Substitutions in a minibinder against acetoin dehydrogenase E2

A loop leucine, flanked by glycine and threonine, is the landmark of this site on the dihydrolipoamide acetyltransferase component (E2) of the acetoin dehydrogenase complex from Bacillota. The binder is a helical miniprotein of 83 residues. Nothing here is measured: every structure and outcome is a prediction.

Target sequence: MATEIIMPTLGLTMTEGTVDTWLKGEGDQVEKGEAVCTISSEKLSHDVEAPAEGTLIKILVPTGEVAPCKDAIGLIGEPGEEVSSKTEKKTQPKKLQKNHQTKNLNL

Starting binder: SNKYARKFSEKEAEQYGDLVREILSYYRKGFSLADIQRENFDRSLQKTILAMSYYMLDNGLVESDEERDDIYELIRVLKRILN

The predicted pose of the binder on its target:
Amino acid sequence: MATEIIMPTLGLTMTEGTVDTWLKGEGDQVEKGEAVCTISSEKLSHDVEAPAEGTLIKILVPTGEVAPCKDAIGLIGEPGEEVSSKTEKKTQPKKLQKNHQTKNLNL
Amino acid sequence: SNKYARKFSEKEAEQYGDLVREILSYYRKGFSLADIQRENFDRSLQKTILAMSYYMLDNGLVESDEERDDIYELIRVLKRILN
Repeated sequence: MATEIIMPTLGLTMTEGTVDTWLKGEGDQVEKGEAVCTISSEKLSHDVEAPAEGTLIKILVPTGEVAPCKDAIGLIGEPGEEVSSKTEKKTQPKKLQKNHQTKNLNL
Repeated sequence: SNKYARKFSEKEAEQYGDLVREILSYYRKGFSLADIQRENFDRSLQKTILAMSYYMLDNGLVESDEERDDIYELIRVLKRILN
């Protein structure tokens, strides 16, 4: 499963940021908390830290490009992992399980 | 001792200083410093804002007594959040 690197907010009126420079390349290993890129608003720049250990498998927002805050700008995963790491079927949350709760507690 | 003593490049100090002042401008409009920090900034940036706040005090970058008082309050709030 790939972990997203998110564009953080750097200012109170900031809705987007620019990726100034990637400090890691696709294929590079990263540790949790390690700086992976430098981003900026019009007012300041800041290092974005890897949210998890792994490999930087994909740069979604290249150097010089802009992304909205809270959007993914890169992906961390295992080497060779695809950007959409859905390899298994998923089930929905169990919100609708009303009709099967009645019997197991009266004993 | 000040474990938040961090070096800032000239560019970083200017730009993070501007961020600190932006935060204080919202505080003066009546917003809670704790809410500003929690609602807008991740922990990495909160740590940097704290470091910059100390840097401004330690390097004579504060422009008024009011700003100094507000920076001190920002430091108090960030230390509580980050603990």

At the start, target L12 is surrounded by binder E22 and Y26 (helix 1), I36 and N40 (helix 2), and loop residue F41. Binder Q15 and Y16 lie against target L44, and binder L45 (helix 3) meets target L10. Each mutant is made from the parent, the best design so far, and compared with it. Residues belong to the binder unless marked as the target's.

1. E22N+F41M+D42M+L45F is expected to lower affinity for the target. In the parent, E22 hydrogen-bonds to the backbone of target L12 and T13, F41 and L45 cover target L12 and L10, and D42 grazes target P8. The mutant cannot be placed reliably, so the responsible substitution is unknown.

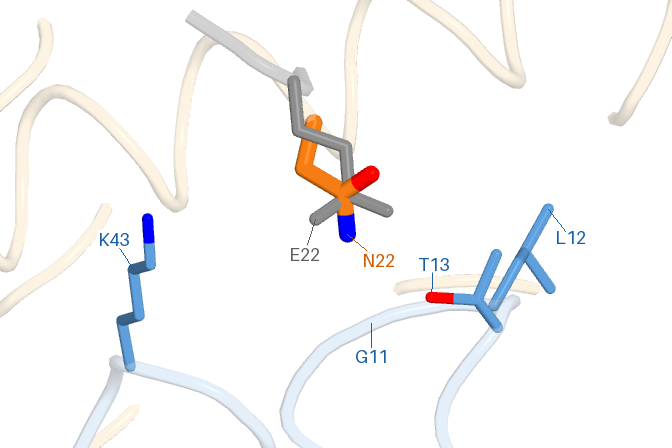
E22N near target G11, L12, T13 and K43, with the old side chain gray, the new one orange and target residues blue. Each close-up shows one of several predicted models, with close polar atoms joined by dashes; the text follows the consensus of the predictions, so the two can differ.

2. If you make Y16L+I36F, predicted binding goes down. An aromatic ring is removed beside target L44 and another is added beside target L12. Both new side chains are hydrophobic, so shape may be the problem, but no dependable complex emerges to check this.

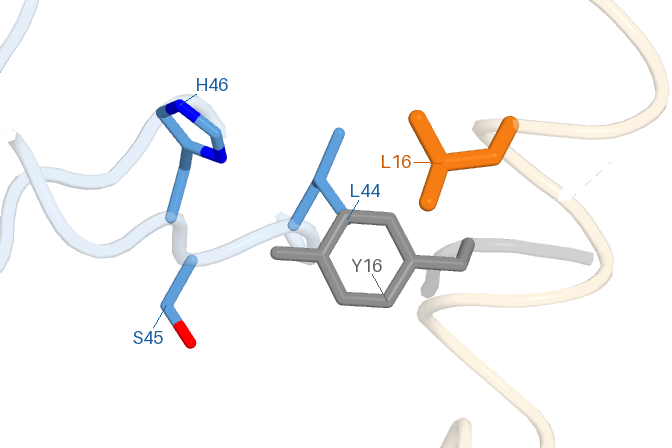
Y16L beside target L44, S45 and H46.

3. The E12Q+L45T+S53A+N83S mutant is predicted to perform worse than the parent. Of these positions only L45 has a steady partner, target L10. Small, polar threonine may cover that leucine poorly, though the mutant's placement is uncertain and the other substitutions could contribute.

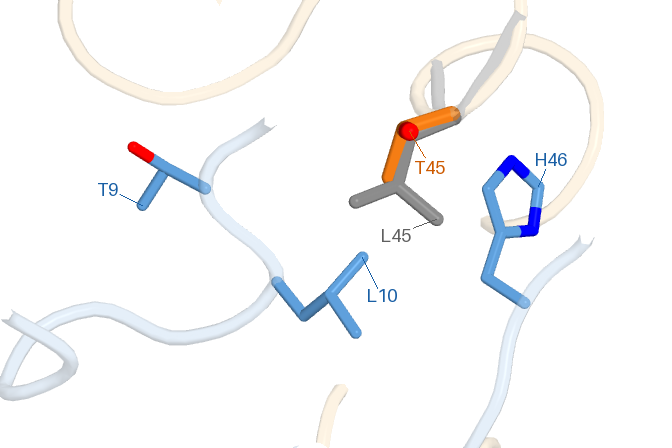
L45T laid onto the parent's pose, with target T9, L10 and H46.

4. Quick pass on Q15H+E22Y: it seems to hurt predicted binding. Q15 rests against target K43 and L44, while E22 bonds to the backbone of target L12 and T13. Rings replace both flexible polar side chains, and without a trustworthy pose their effects cannot be told apart.

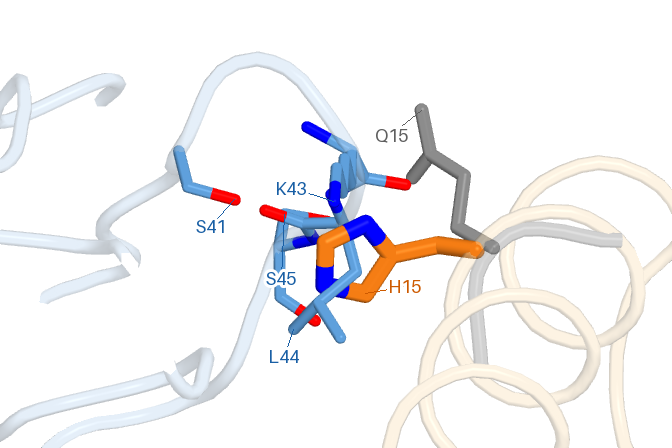
Q15H laid onto the parent's pose, with target S41, K43, L44 and S45.

5. When N40I+L45V is introduced, predicted binding improves greatly. The binder shifts: position 40 moves from target L12 to target T9, and V45 keeps target L10 while adding target H46. E22 loses its bond to the backbone of target T13. Compact, beta-branched hydrophobic side chains plausibly seat the binder more snugly against the loop. This mutant becomes the parent.

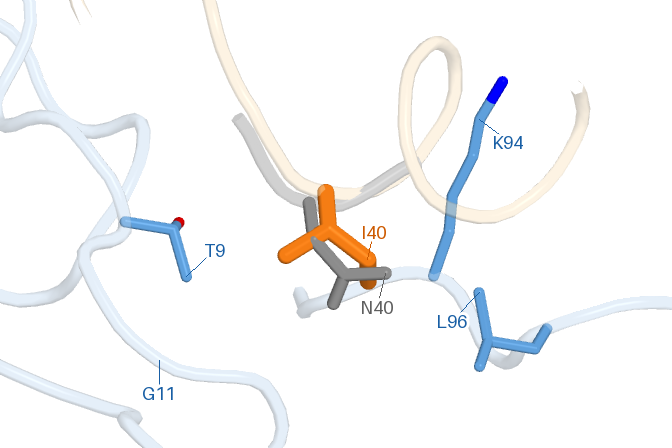
N40I with target T9, G11, K94 and L96, the old binder laid onto the new pose.

6. Modeled next is F31G+I40N, which appears to impair binding severely. In the parent, loop residue F31 touches target L105 and I40 touches target T9. Both hydrophobic side chains go at once, and the mutant finds no convincing position on the target.

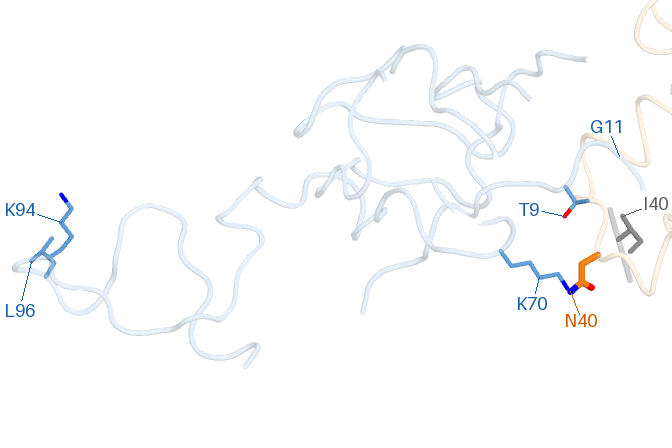
I40N among target T9, G11, K70, K94 and L96.

7. R28K+K29S+F31G+I40N is expected to lower affinity sharply. Positions 28 and 29 in helix 1 make no lasting contact before or after. G31 loses target L105, and N40 trades packing against target T9 for a backbone hydrogen bond to it. That bond apparently fails to repay the lost nonpolar contact.

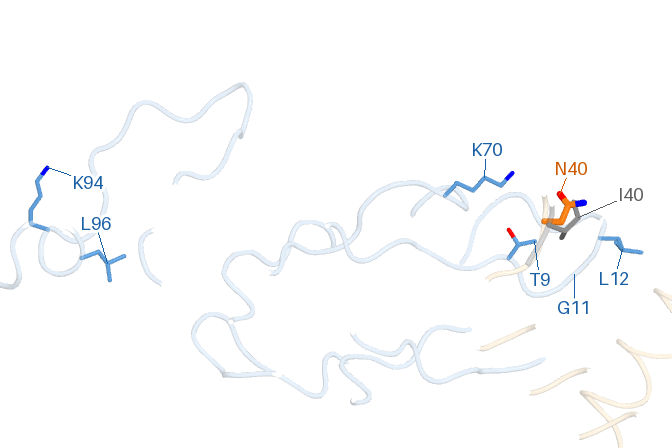
I40N with target T9, G11, L12 and K70.

8. If you make Q15K+E22K+I40R+V45F, computed binding goes far down. The parent's Q15 and E22 bond to the backbone of target K43 and L12, while I40 and V45 fit against target T9, L10 and H46. Long cationic side chains and a bulky ring may not fit there, though no reliable pose confirms it.

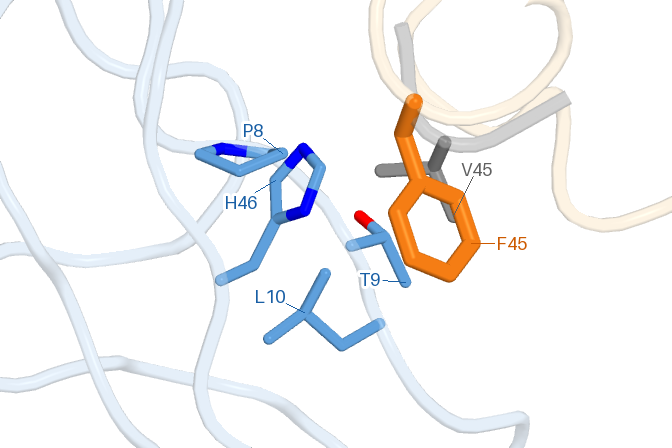
V45F beside target P8, T9, L10 and H46.

9. The Y16K+L19F mutant is predicted to perform far worse than the parent. In helix 1, K16 keeps tyrosine's contacts with target L44 and S45 but loses its hydrogen bond to target H46. F19 keeps target L10 and exchanges target L44 for G11. As the binder shifts, F41 leaves target T9 and L10 for target I6 and P8, and E39 swaps a backbone hydrogen bond with target K70 for a salt bridge. The new arrangement may fit the loop less well.

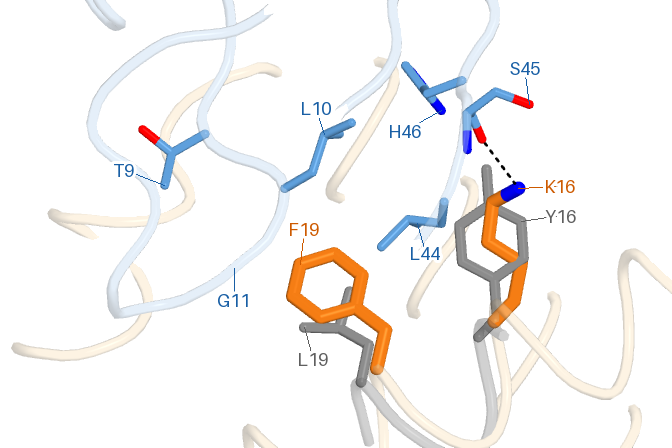
Y16K+L19F with target L10, G11, L44, S45 and H46.

10. Quick pass on Y16F+L19P+S32Y+D35Y: it seems to hurt predicted binding badly. F16 lacks the hydroxyl of a tyrosine that bonds to target S45 and H46. Proline replaces a leucine lying on target L10 and L44 and probably distorts helix 1. S32 and D35 have no steady partners, and the mutant's own contacts are unresolved.

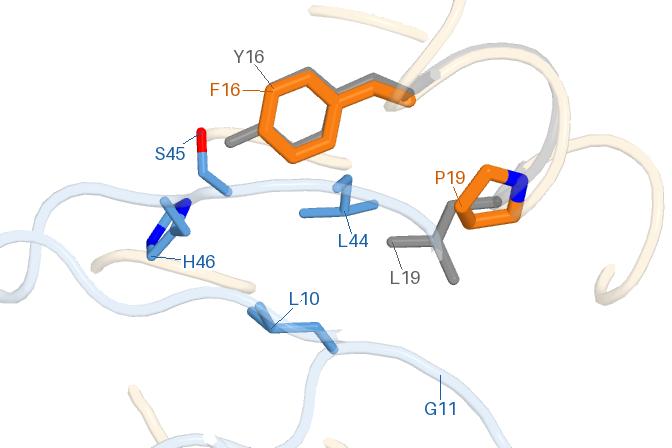
Y16F+L19P laid onto the parent's pose, with target L10, L44, S45 and H46.

11. When K11R+A34E+I40N+V45L is introduced, predicted binding declines steeply. Positions 11 and 34 stay off the target, while 40 and 45 revert to their starting residues. L45 still reaches target L10 and H46, but N40 gives up packing on target T9 for a backbone bond to it and contact with target L12. The pose moves and F41 loses target L10, suggesting that the reversions disturb neighboring packing too.

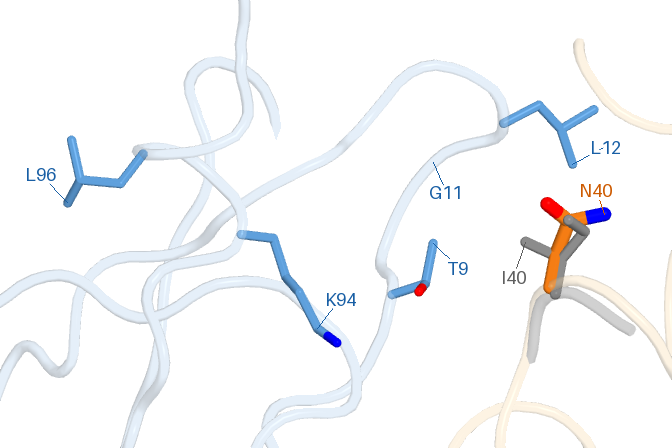
I40N near target T9, G11, L12, K94 and L96.

12. Modeled here is I40N+D70Y, which appears to impair binding heavily. Position 70 in helix 4 has no steady target contact in either form, so this comes close to testing I40N alone. N40 again makes a backbone bond to target T9 and touches target L12. Losing isoleucine's nonpolar surface is the likely cost.

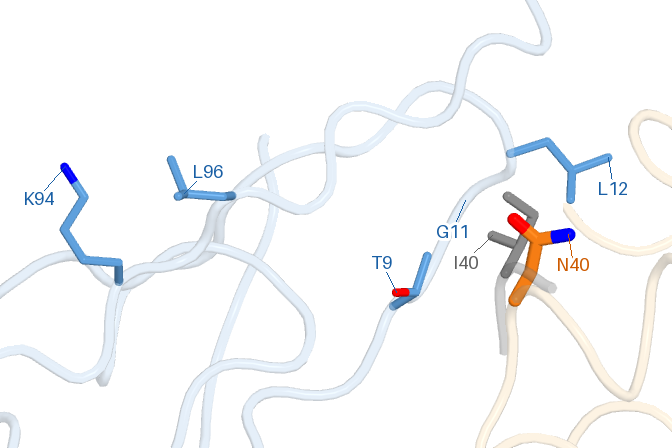
I40N alongside target T9, G11 and L12.

13. Y26F+F31L+D35P+V45D is expected to lower affinity greatly. Y26 and F31 contact target L12 and L105 in the parent, and their replacements remain hydrophobic. Proline may disrupt helix 2, and aspartate puts a charge where valine covers target L10 and H46. Either could explain why no clear binding mode emerges.

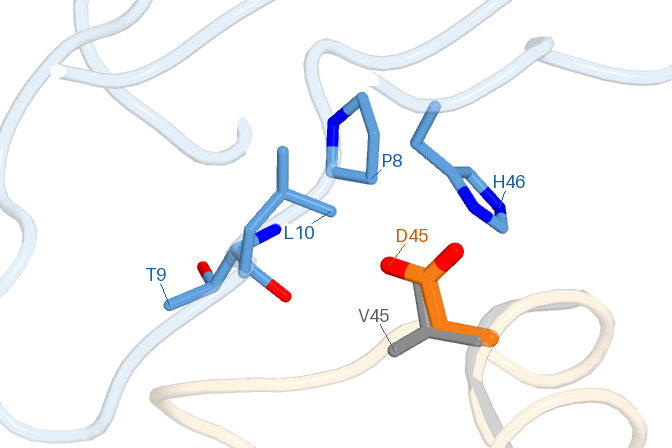
V45D laid onto the parent's pose, with target P8, T9, L10 and H46.

14. If you make I23R+F41V, predicted binding drops steeply. I23 in helix 1 only brushes target L12, whereas R23 bonds to the backbone of target L10. F41 spans target T9, L10 and L12, whereas V41 reaches only target I6. The shifted binder gains contacts with target G11 and P8, and E39 trades its backbone bond with target K70 for a salt bridge, but Y16 stops packing against target L44. The gains seem not to offset the lost aromatic coverage.

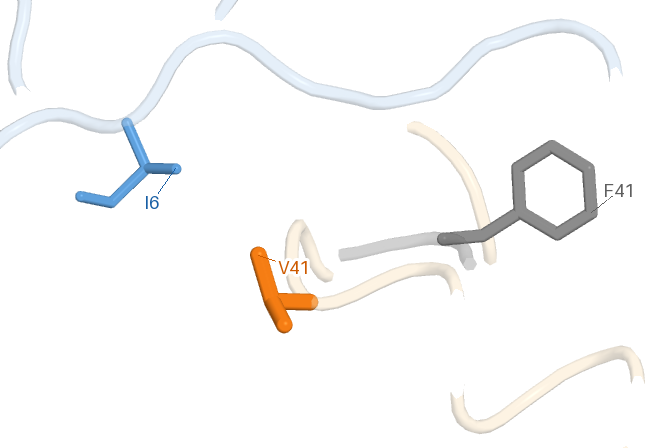
F41V with target I6, the old binder laid onto the new pose.

15. The K29Q+I40L mutant is predicted to perform far worse than the parent. Position 29 stays out of the interface, while L40 lies against target L12 instead of T9. Leucine matches isoleucine in size and is similarly hydrophobic, so the branching of the side chain probably matters here.

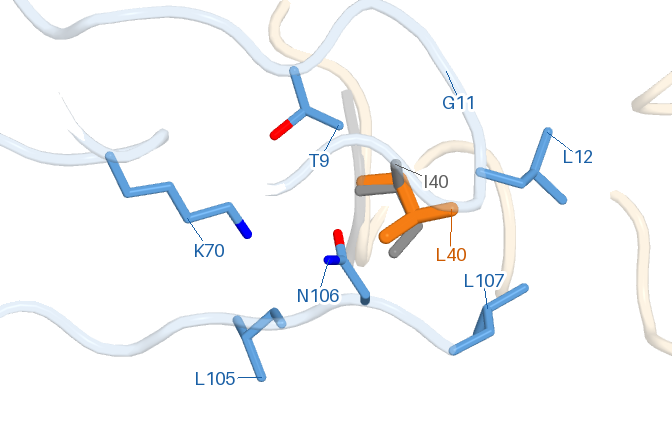
I40L with target T9, G11, L12, K70 and L105.

16. Quick pass on Q15H+Y26I+Q37M+D42T: it seems to help predicted binding. H15 keeps target L44 and moves its hydrogen bond from the backbone of target K43 to that of target L10. T42 settles against target P8, which aspartate only grazes, plausibly because a neutral, methyl-bearing side chain suits proline. I26 nearly lets go of target L12, and position 37 remains without a partner. In the shifted pose, L19 gains target G11 and L12, and S44 gains target E49. Y16 loses its bonds to target S45 and H46, as does E22 to target L12. No substitution can be credited alone, and all four pass into the new parent.

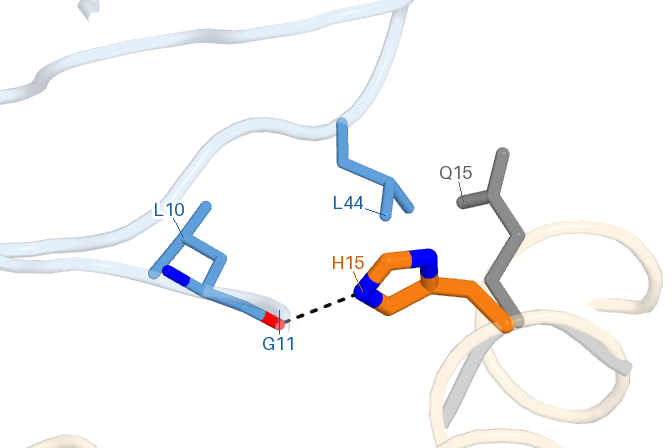
Q15H with target L10, G11 and L44, the old binder laid onto the new pose.

17. When R6K+S32P+D35A+I40N is introduced, predicted binding declines. Positions 6, 32 and 35 make no steady contact either way. In this parent I40 lies against target L12, and so does N40, so the contacts do not explain the loss. Asparagine may simply be a poorer partner for leucine.

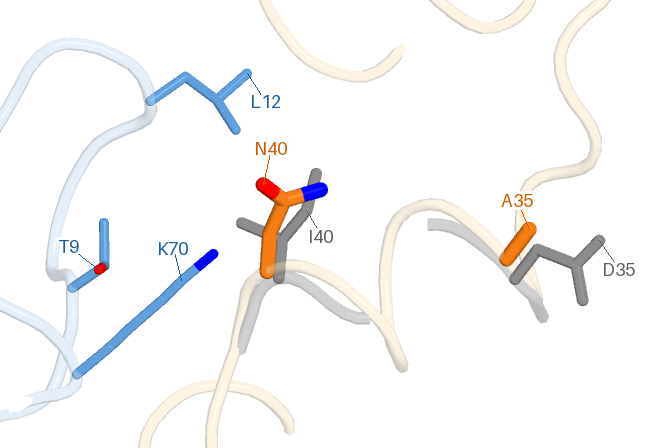
I40N+D35A with target T9, L12 and K70.

The best design overall is mutant 16, carrying Q15H+Y26I+Q37M+N40I+D42T+L45V. It is predicted to bind far better than the start, with a confidently modeled interface.

Final binder: SNKYARKFSEKEAEHYGDLVREILSIYRKGFSLADIMREIFTRSVQKTILAMSYYMLDNGLVESDEERDDIYELIRVLKRILN

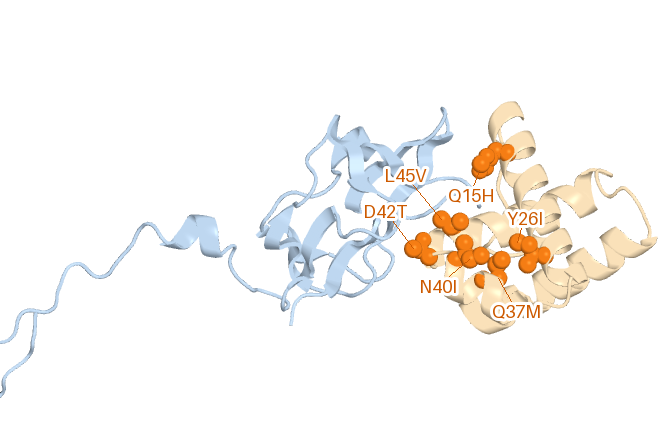
The final complex, with the target pale blue, the binder pale orange and side chains that differ from the start as orange spheres.

The predictions favor closely fitted, mostly nonpolar cover for the target loop from P8 to L12. In the final binder, T42 meets target P8, F41 meets target T9, L19 covers target G11 and L12, and I40 also meets target L12. Isoleucine at 40 has the strongest support, since every mutant that replaces it with asparagine, arginine or even leucine fares worse. Compact valine at 45, against target H46, is also favored, as are an aromatic ring at 41 and leucine at 19, though none is tested alone.

Polar side chains complete the modeled interface. H15 bonds to the backbone of target L10 and, with E12, rests against target L44. S44 hydrogen-bonds to target H46, K47 forms a salt bridge with target E49, and E39 makes a backbone hydrogen bond with target K70. K11 sits near the like charge of target K43, a possible liability.

The predictions disfavor mutants with charged or bulkier side chains at 40 and 45, a small residue at 41, or proline within a helix. Above all, they argue against trading well-fitted hydrophobic packing on this loop for an extra hydrogen bond or salt bridge.